Edits to a minibinder against an Actinomycetota transposase

The target is a transposase from Actinomycetota, possibly just one domain of it.

Target sequence: MPKPYPRELGDDVVRVARDRGPGVTVEEVAKDFGVHPMTLFKWLRQAEIDEGVKPGVSGGESAELGEARRRIKLLEQENEVLRRAAAYLSQASPPGKGSTRS

Starting binder sequence: SKEKEKELRALYERLILLYELLGTYWRRFIYFLNVDDPNVSPEQRKKLIRQYAFDISEAREQIKETKEEIEKLEQ

Computed backbone of the complex, before any changes:
Amino acid sequence: MPKPYPRELGDDVVRVARDRGPGVTVEEVAKDFGVHPMTLFKWLRQAEIDEGVKPGVSGGESAELGEARRRIKLLEQENEVLRRAAAYLSQASPPGKGSTRS
Amino acid sequence: SKEKEKELRALYERLILLYELLGTYWRRFIYFLNVDDPNVSPEQRKKLIRQYAFDISEAREQIKETKEEIEKLEQ
Repeated sequence: MPKPYPRELGDDVVRVARDRGPGVTVEEVAKDFGVHPMTLFKWLRQAEIDEGVKPGVSGGESAELGEARRRIKLLEQENEVLRRAAAYLSQASPPGKGSTRS
Repeated sequence: SKEKEKELRALYERLILLYELLGTYWRRFIYFLNVDDPNVSPEQRKKLIRQYAFDISEAREQIKETKEEIEKLEQ
């Protein structure tokens, strides 16, 4: 089975990411280990699938679910603003890259 | 039920992570669209823009899948 060293590294990186302290992001962990953050996300997702649901990390109450929903709503709004900014910038400077956009 | 709530929490945590990554990719995409970084060649700048556009698309696909899982669980 031909890919042993990325998976062995992946197990260690997943463990570090799960045990990361407050204020340490998945992006920081990924950077520290030289992996792309989406790769680390996929490894974390696979680990959750392999375990079903993470009992200790995902332990919580209905109050925590409410907080998660509020956080998601905020992040959705921020991402929509960023998406619209990217679309605007793509339209607003069309000739700066050497072609006419008419 | 309590098992359903536990699964929903895991999915919402996954969704939060995805939106945080997506926001990072959007900011980097916007940066390279708008800024000629002197430490990045024009060729590498174009490559980075394409790479972040792909990362954005991938994250959005994962967000869609996660939202579909949440919908199924809430039915």

All structures and outcomes here are computed predictions, not laboratory measurements.

The starting binder is the first template, the design that a variant is made from and compared with. Its L15 rests on target I72, while its Y19 lies along target I72 and L75 and hydrogen-bonds to E76 and N79. If the L15E and Y19K variant were built, would it beat the template? Probably not; it is predicted to fall far short. No reliable bound arrangement emerges. A charge against nonpolar I72 may be costly, though the two edits cannot be separated.

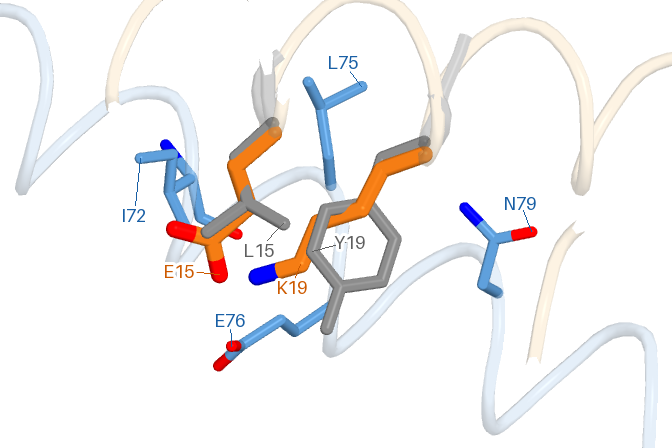
Y19K and L15E, laid onto the template's pose, with old side chains gray, new ones orange and target I72, L75, E76 and N79 blue. Here and below, any dashes link polar atoms that lie close in one sampled model; the text goes by what most predictions agree on, which may be fewer bonds.

Next to L15, binder I16 nestles among target A68, R71, I72 and L75. How do L15F and I16F alter the way the binder recognises the target? Predicted recognition worsens greatly, and the binder cannot be placed with confidence. Both positions remain hydrophobic, which suggests that one or both rings are too bulky here.

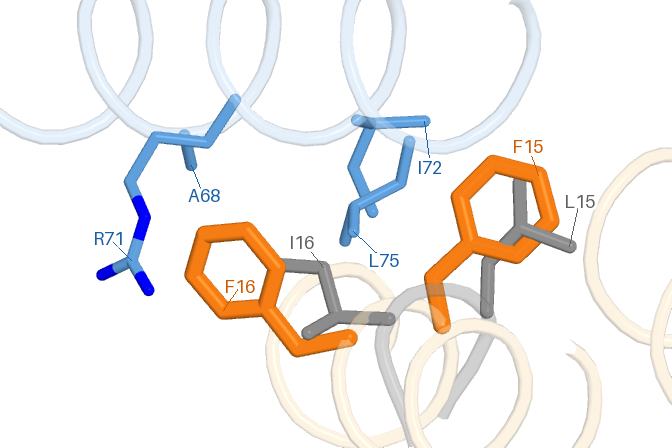
I16F and L15F beside target A68, R71, I72 and L75.

Binder R9 leans on target L65, and binder E20 forms a salt bridge with target R71 while touching L75. Would R9H and E20Y hurt how the binder sticks? Yes, they are predicted to hurt. H9 meets target E64 and L65, but Y20 finds no lasting partner, and binder L17 leaves target F41. The lost salt bridge is a plausible cause.

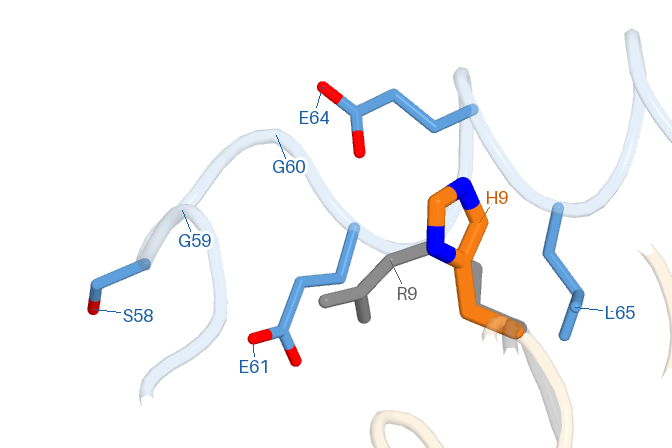
R9H near target E61, E64 and L65.

I16N changes the isoleucine lying among target A68, R71, I72 and L75, and L21Y changes a leucine that only grazes target E27, P37, M38 and F41. Would this variant outbind the template? Probably not; it is predicted to be far weaker, with no dependable placement on the target. A polar amide likely suits the mostly nonpolar surroundings of position 16 poorly, although the tyrosine may contribute too.

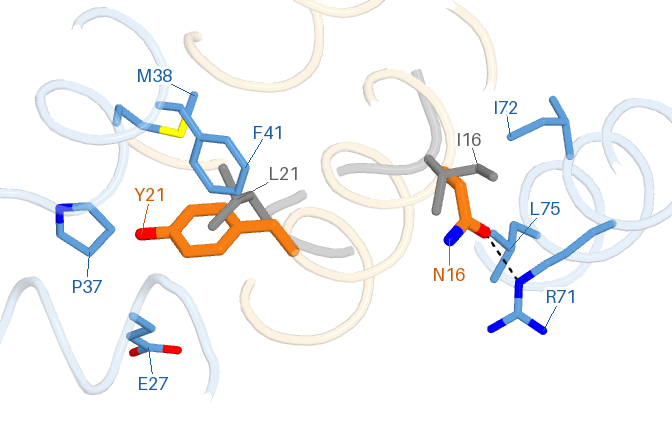
I16N and L21Y with target E27, P37, M38, F41, R71, I72 and L75.

R9K replaces the arginine on target L65, while W26Y replaces a ring lying on target L82, R83 and A86. What do they do to recognition? It is predicted to improve, and this variant becomes the template. K9 forms a salt bridge with target E64, Y26 keeps the tryptophan's partners, and binder I30 now reaches target L89. The charge pair, the smaller ring or both could be responsible.

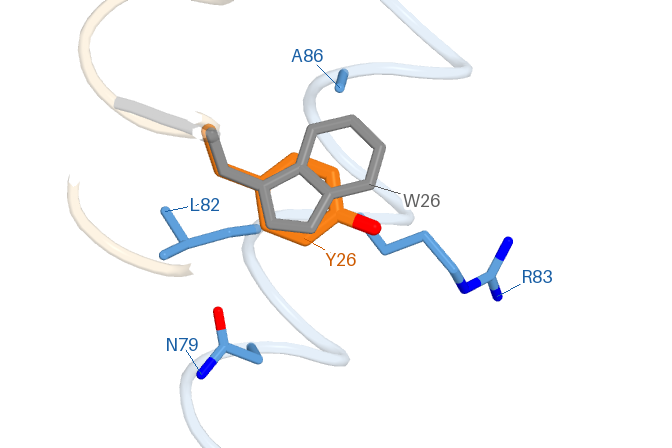
W26Y beside target N79, L82, R83 and A86.

Binder E5 touches target L65 near the like-charged E61, and binder I30 covers target L82, A86 and L89. Would E5D and I30P weaken the binder's hold? Yes, they are expected to. D5 stays on L65, but P30 gives up L82. Binder L33 and N34 gain contacts with target S90 and S93, while binder Y19 loses target I72 and binder Y26 loses target A86. Proline cannot donate a helical hydrogen bond, so it may distort the binder's first helix.

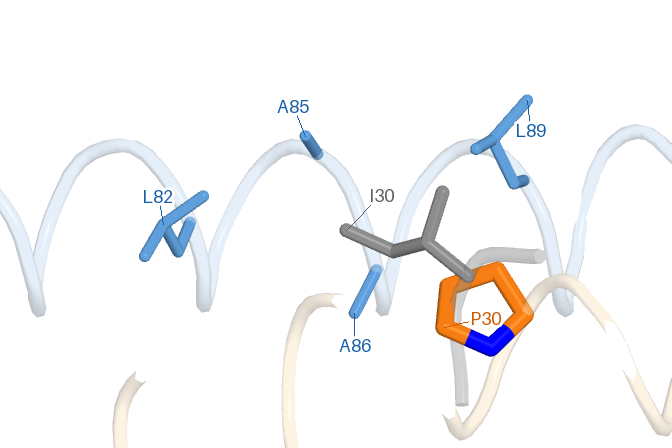
I30P with target L82, A85, A86 and L89.

Binder K9 pairs with target E64, I30 sits on the same nonpolar patch, and E58, in the binder's second helix, pairs with target K42. Would a variant with K9R, I30E and E58A beat the template? Probably not; it is predicted to fall short. Both salt bridges disappear: R9 rests on target L65 and A58 just brushes target M38. E30 keeps only target L89. A carboxylate seems ill suited to that patch, but the lost charge pairs could matter as well.

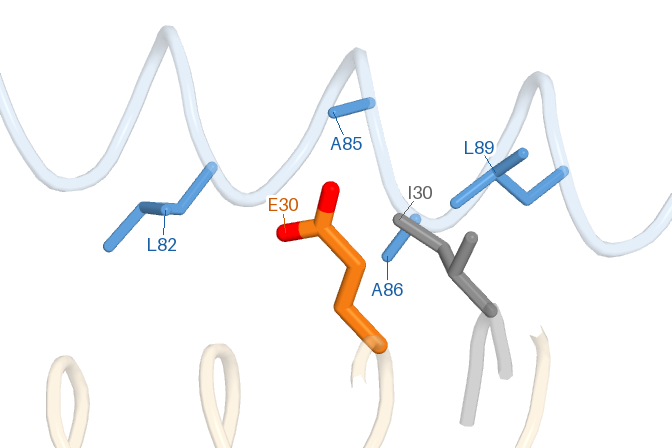
I30E with target L82, A85, A86 and L89.

Binder N34 touches target L89, and binder A59 hardly reaches target M38. How do N34A and A59L affect recognition? It improves in the prediction, and both edits join the template. A34 stays on L89 and L59 settles against M38. Binder Y25 moves from target H36 to E27, and binder E58 loses its salt bridge. Added hydrophobic contact may help, as may alanine's greater tendency to form a helix.

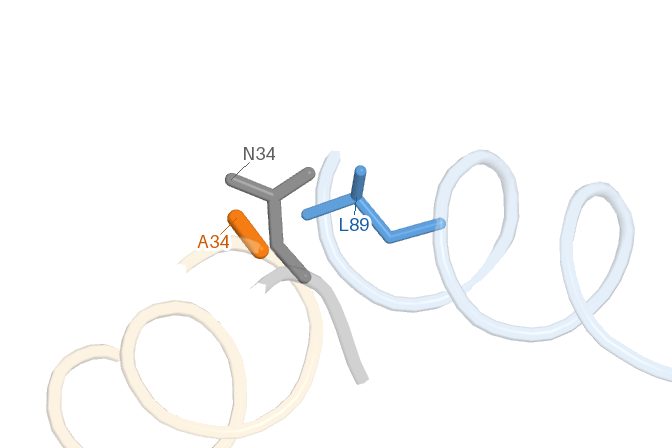
N34A next to target L89.

Binder Y26 spans target L82, R83 and A86, and binder R28 forms a salt bridge with target E27. Would Y26D and R28H hurt binding? Yes, the prediction is that they would. D26 retains only L82, H28 lies against target P22, and the binder shifts, shedding other contacts. A short, charged aspartate probably cannot replace the ring's broad surface, and the missing salt bridge may add to the cost.

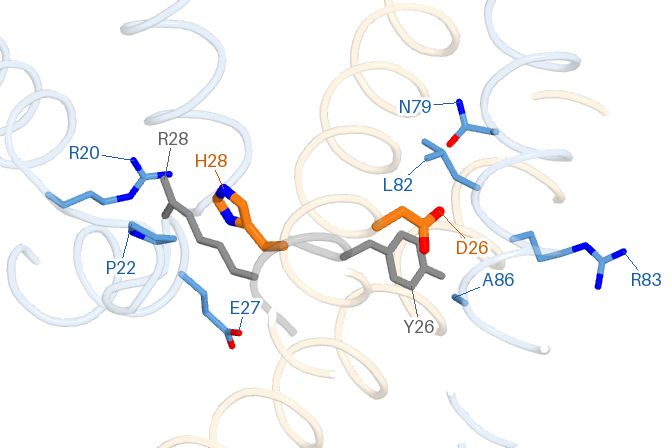
Y26D and R28H with target P22, E27, L82, R83 and A86.

Binder A10 skims target E48, and binder E13 has no consistent partner. If A10Q and E13Q were built in, would the variant beat the template? Probably not; they are predicted to be about even, so the template stays. Q10 makes only glancing contacts with target E48, G52, V53 and K54, and Q13 remains free. Neither position appears to contribute much.

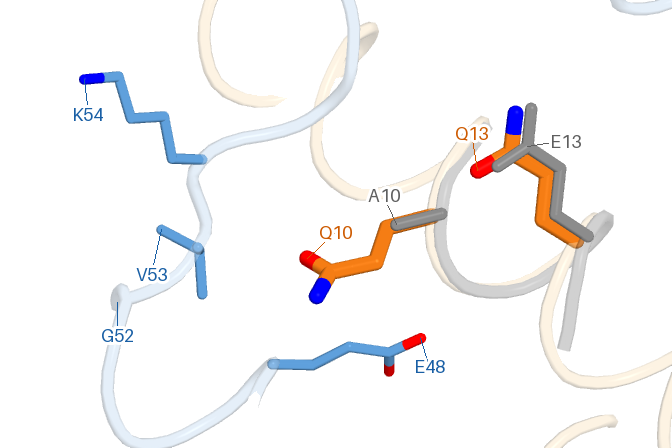
A10Q and E13Q with target E48, G52, V53 and K54.

K9R replaces the lysine paired with target E64, and L18F replaces a leucine resting on target F41. How does recognition respond? It is predicted to be essentially unchanged, and neither edit is kept. R9 pairs with target E61 and E64 and touches L65, but F18 has no stable contact, and the binder shifts. Gains and losses may cancel out.

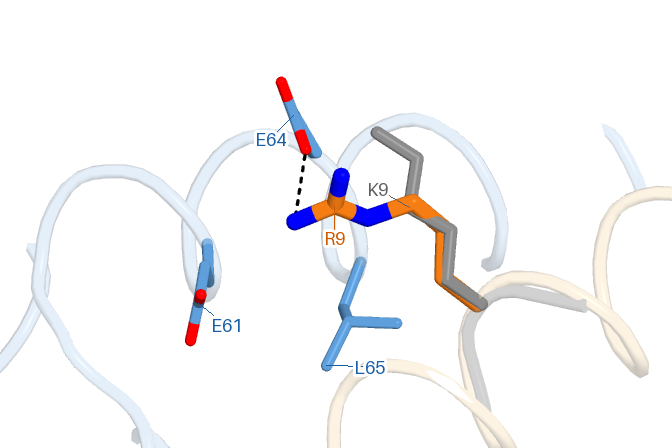
K9R with target E61, E64 and L65, the old binder laid onto the new pose.

Binder E13 is unpartnered, Y19 stretches along target I72, L75, E76 and N79, and binder G23 has a backbone hydrogen bond with N79. Would E13N, Y19E and G23A hurt how the binder sticks? No, they are actually predicted to help, and all three enter the template. N13 stays free and A23 keeps the backbone bond. E19 holds on to L75 and adds a hydrogen bond to N79, though it loses I72 and sits near the negative E76. The contacts do not fully explain the gain; replacing flexible glycine with alanine may steady the helix.

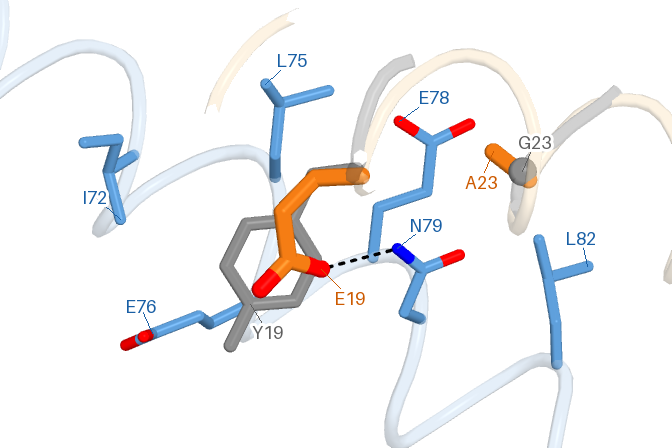
Y19E and G23A with target I72, L75, E76 and N79.

Binder L8 only just reaches target L65, and binder L22 rests on target N79. Would the L8M and L22Y variant outbind the template? Probably not; its predicted binding is far worse. M8 settles onto L65, Y22 still meets N79, and binder R60 is no longer close to the like-charged target R83. These contacts offer no explanation for so large a drop.

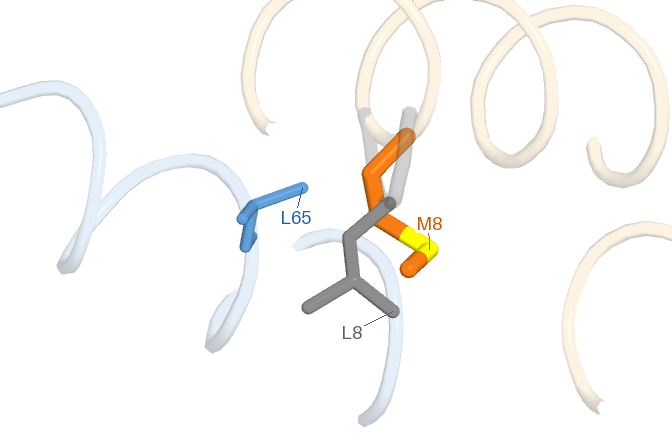
L8M beside target L65.

Binder L15 touches target I72, E19 engages target L75 and N79, and I30 covers target L82, A86 and L89. How do L15G, E19D and I30V alter recognition? It is predicted to worsen. G15 scarcely reaches I72, D19 keeps the same partners, and V30 trades L82 for target A85. Shorter side chains probably loosen the packing, and glycine may also destabilise the helix.

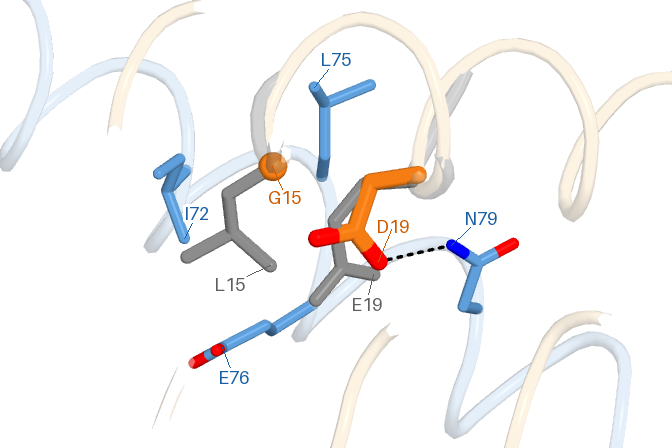
E19D and L15G with target I72, L75, E76 and N79, the old binder laid onto the new pose.

L8F changes the leucine grazing target L65, L15M the one on target I72, and E74R a glutamate paired with target R69. Would they weaken binding? No, they are predicted to have no real effect, and the template is retained. F8 lies against L65 and M15 keeps I72, while R74 puts a positive charge near R69. Either that salt bridge matters little or the new packing offsets its loss.

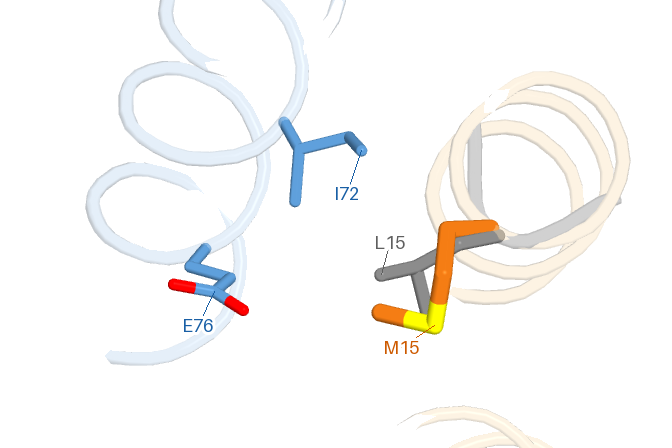
L15M with target I72 and E76, the old binder laid onto the new pose.

Binder Y26 lies over target L82, R83 and A86, and binder F29 also meets A86. Assuming the Y26E and F29E variant were built, would it beat the template? Probably not; it is predicted to trail by a wide margin, and no convincing complex forms. Exchanging two rings for carboxylates likely strips the hydrophobic cover from this part of the target helix.

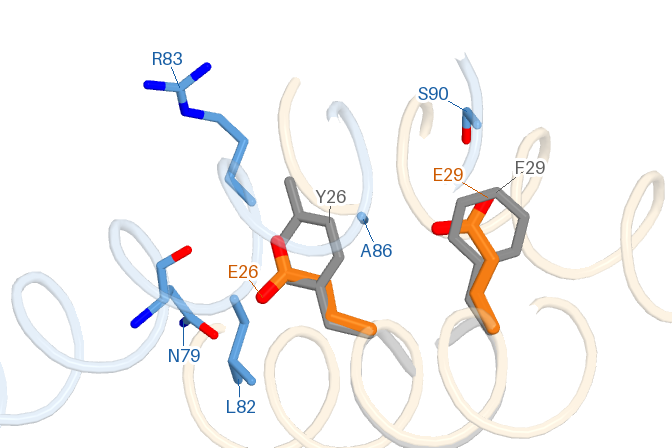
Y26E and F29E, laid onto the template's pose, with target L82, R83, A86 and S90.

Binder E5 touches target E61 and L65, and binder L15 sits on target I72. What do E5I and L15V do to recognition? The prediction leaves it about the same, so neither is carried forward. I5 moves to target V57, and V15 still reaches I72. Position 15 seems to accept a smaller hydrophobic side chain, and removing the like charge near E61 brings no evident gain in this pairing.

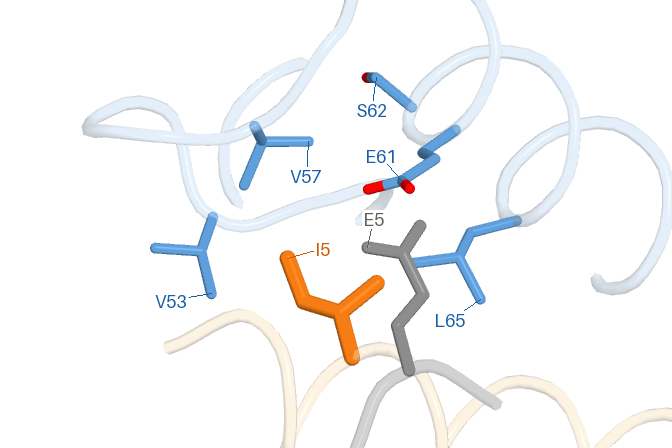
E5I with target V57, E61, S62 and L65.

Binder E5 lies by target E61 and L65, K9 pairs with target E64, and E19 hydrogen-bonds to target N79 near E76. Would E5L, K9R and E19K hurt the binder's hold? No, little change is predicted, and the template stands. L5 rests on L65, R9 keeps the E64 salt bridge, and K19 lies along target I72 and L75 and pairs with E76. Lysine's acceptance here hints that L15E was the larger problem in the first variant, though the templates differ.

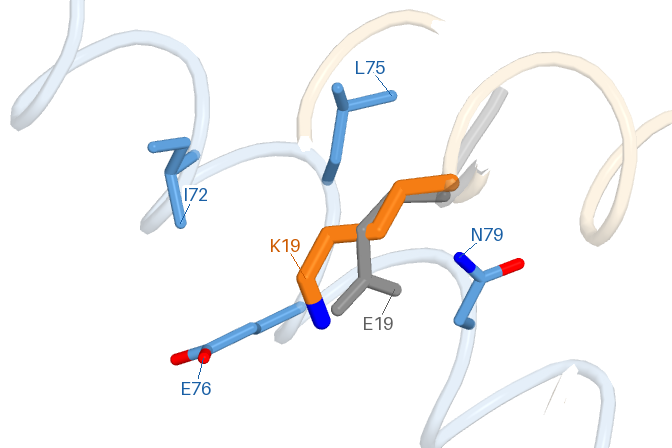
E19K with target I72, L75, E76 and N79, the old binder laid onto the new pose.

The best design overall carries R9K, E13N, Y19E, G23A, W26Y, N34A and A59L. It is predicted to bind far better than the starting binder, with a confidently modelled interface.

Final binder sequence: SKEKEKELKALYNRLILLEELLATYYRRFIYFLAVDDPNVSPEQRKKLIRQYAFDISELREQIKETKEEIEKLEQ

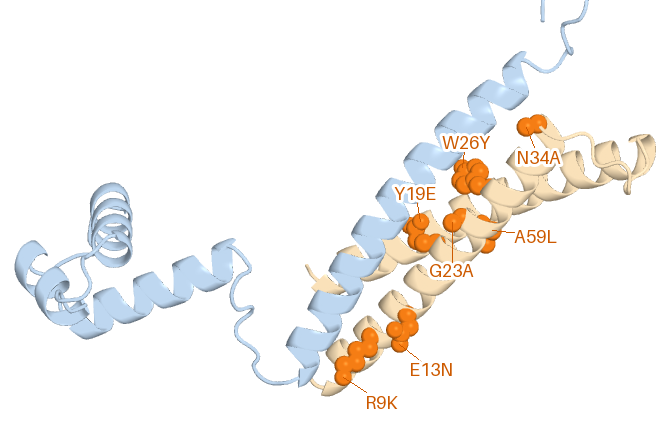
The whole final complex, with the target pale blue, the binder pale orange and side chains that differ from the start as orange spheres.

What does this target want from a binder? The predictions favor a helix laid along the target's helical stretch from E61 to S90, with two largely hydrophobic patches. In the first, binder Y12, L15 and I16 gather around target I72, with Y12 also hydrogen-bonding to target R69. Medium-sized nonpolar side chains suit positions 15 and 16, and methionine or valine is tolerated at 15. In the second, binder Y26, F29, I30, L33 and A34 cover target L82, A86 and L89, where rings at 26 and 29 and isoleucine at 30 are favored.

Between the patches, binder L22 and A23 meet target N79, and position 19 accepts either charge. The favored design also has salt bridges from binder K9, E20, R27 and K67 to target E64, R71, E78 and E76, respectively. Because edits always come in groups, the cautions are inferences: avoid acidic residues in the hydrophobic patches, rings at 15 and 16, asparagine at 16, glycine at 15, proline at 30, loss of the E20 salt bridge, and the combination of L8M with L22Y.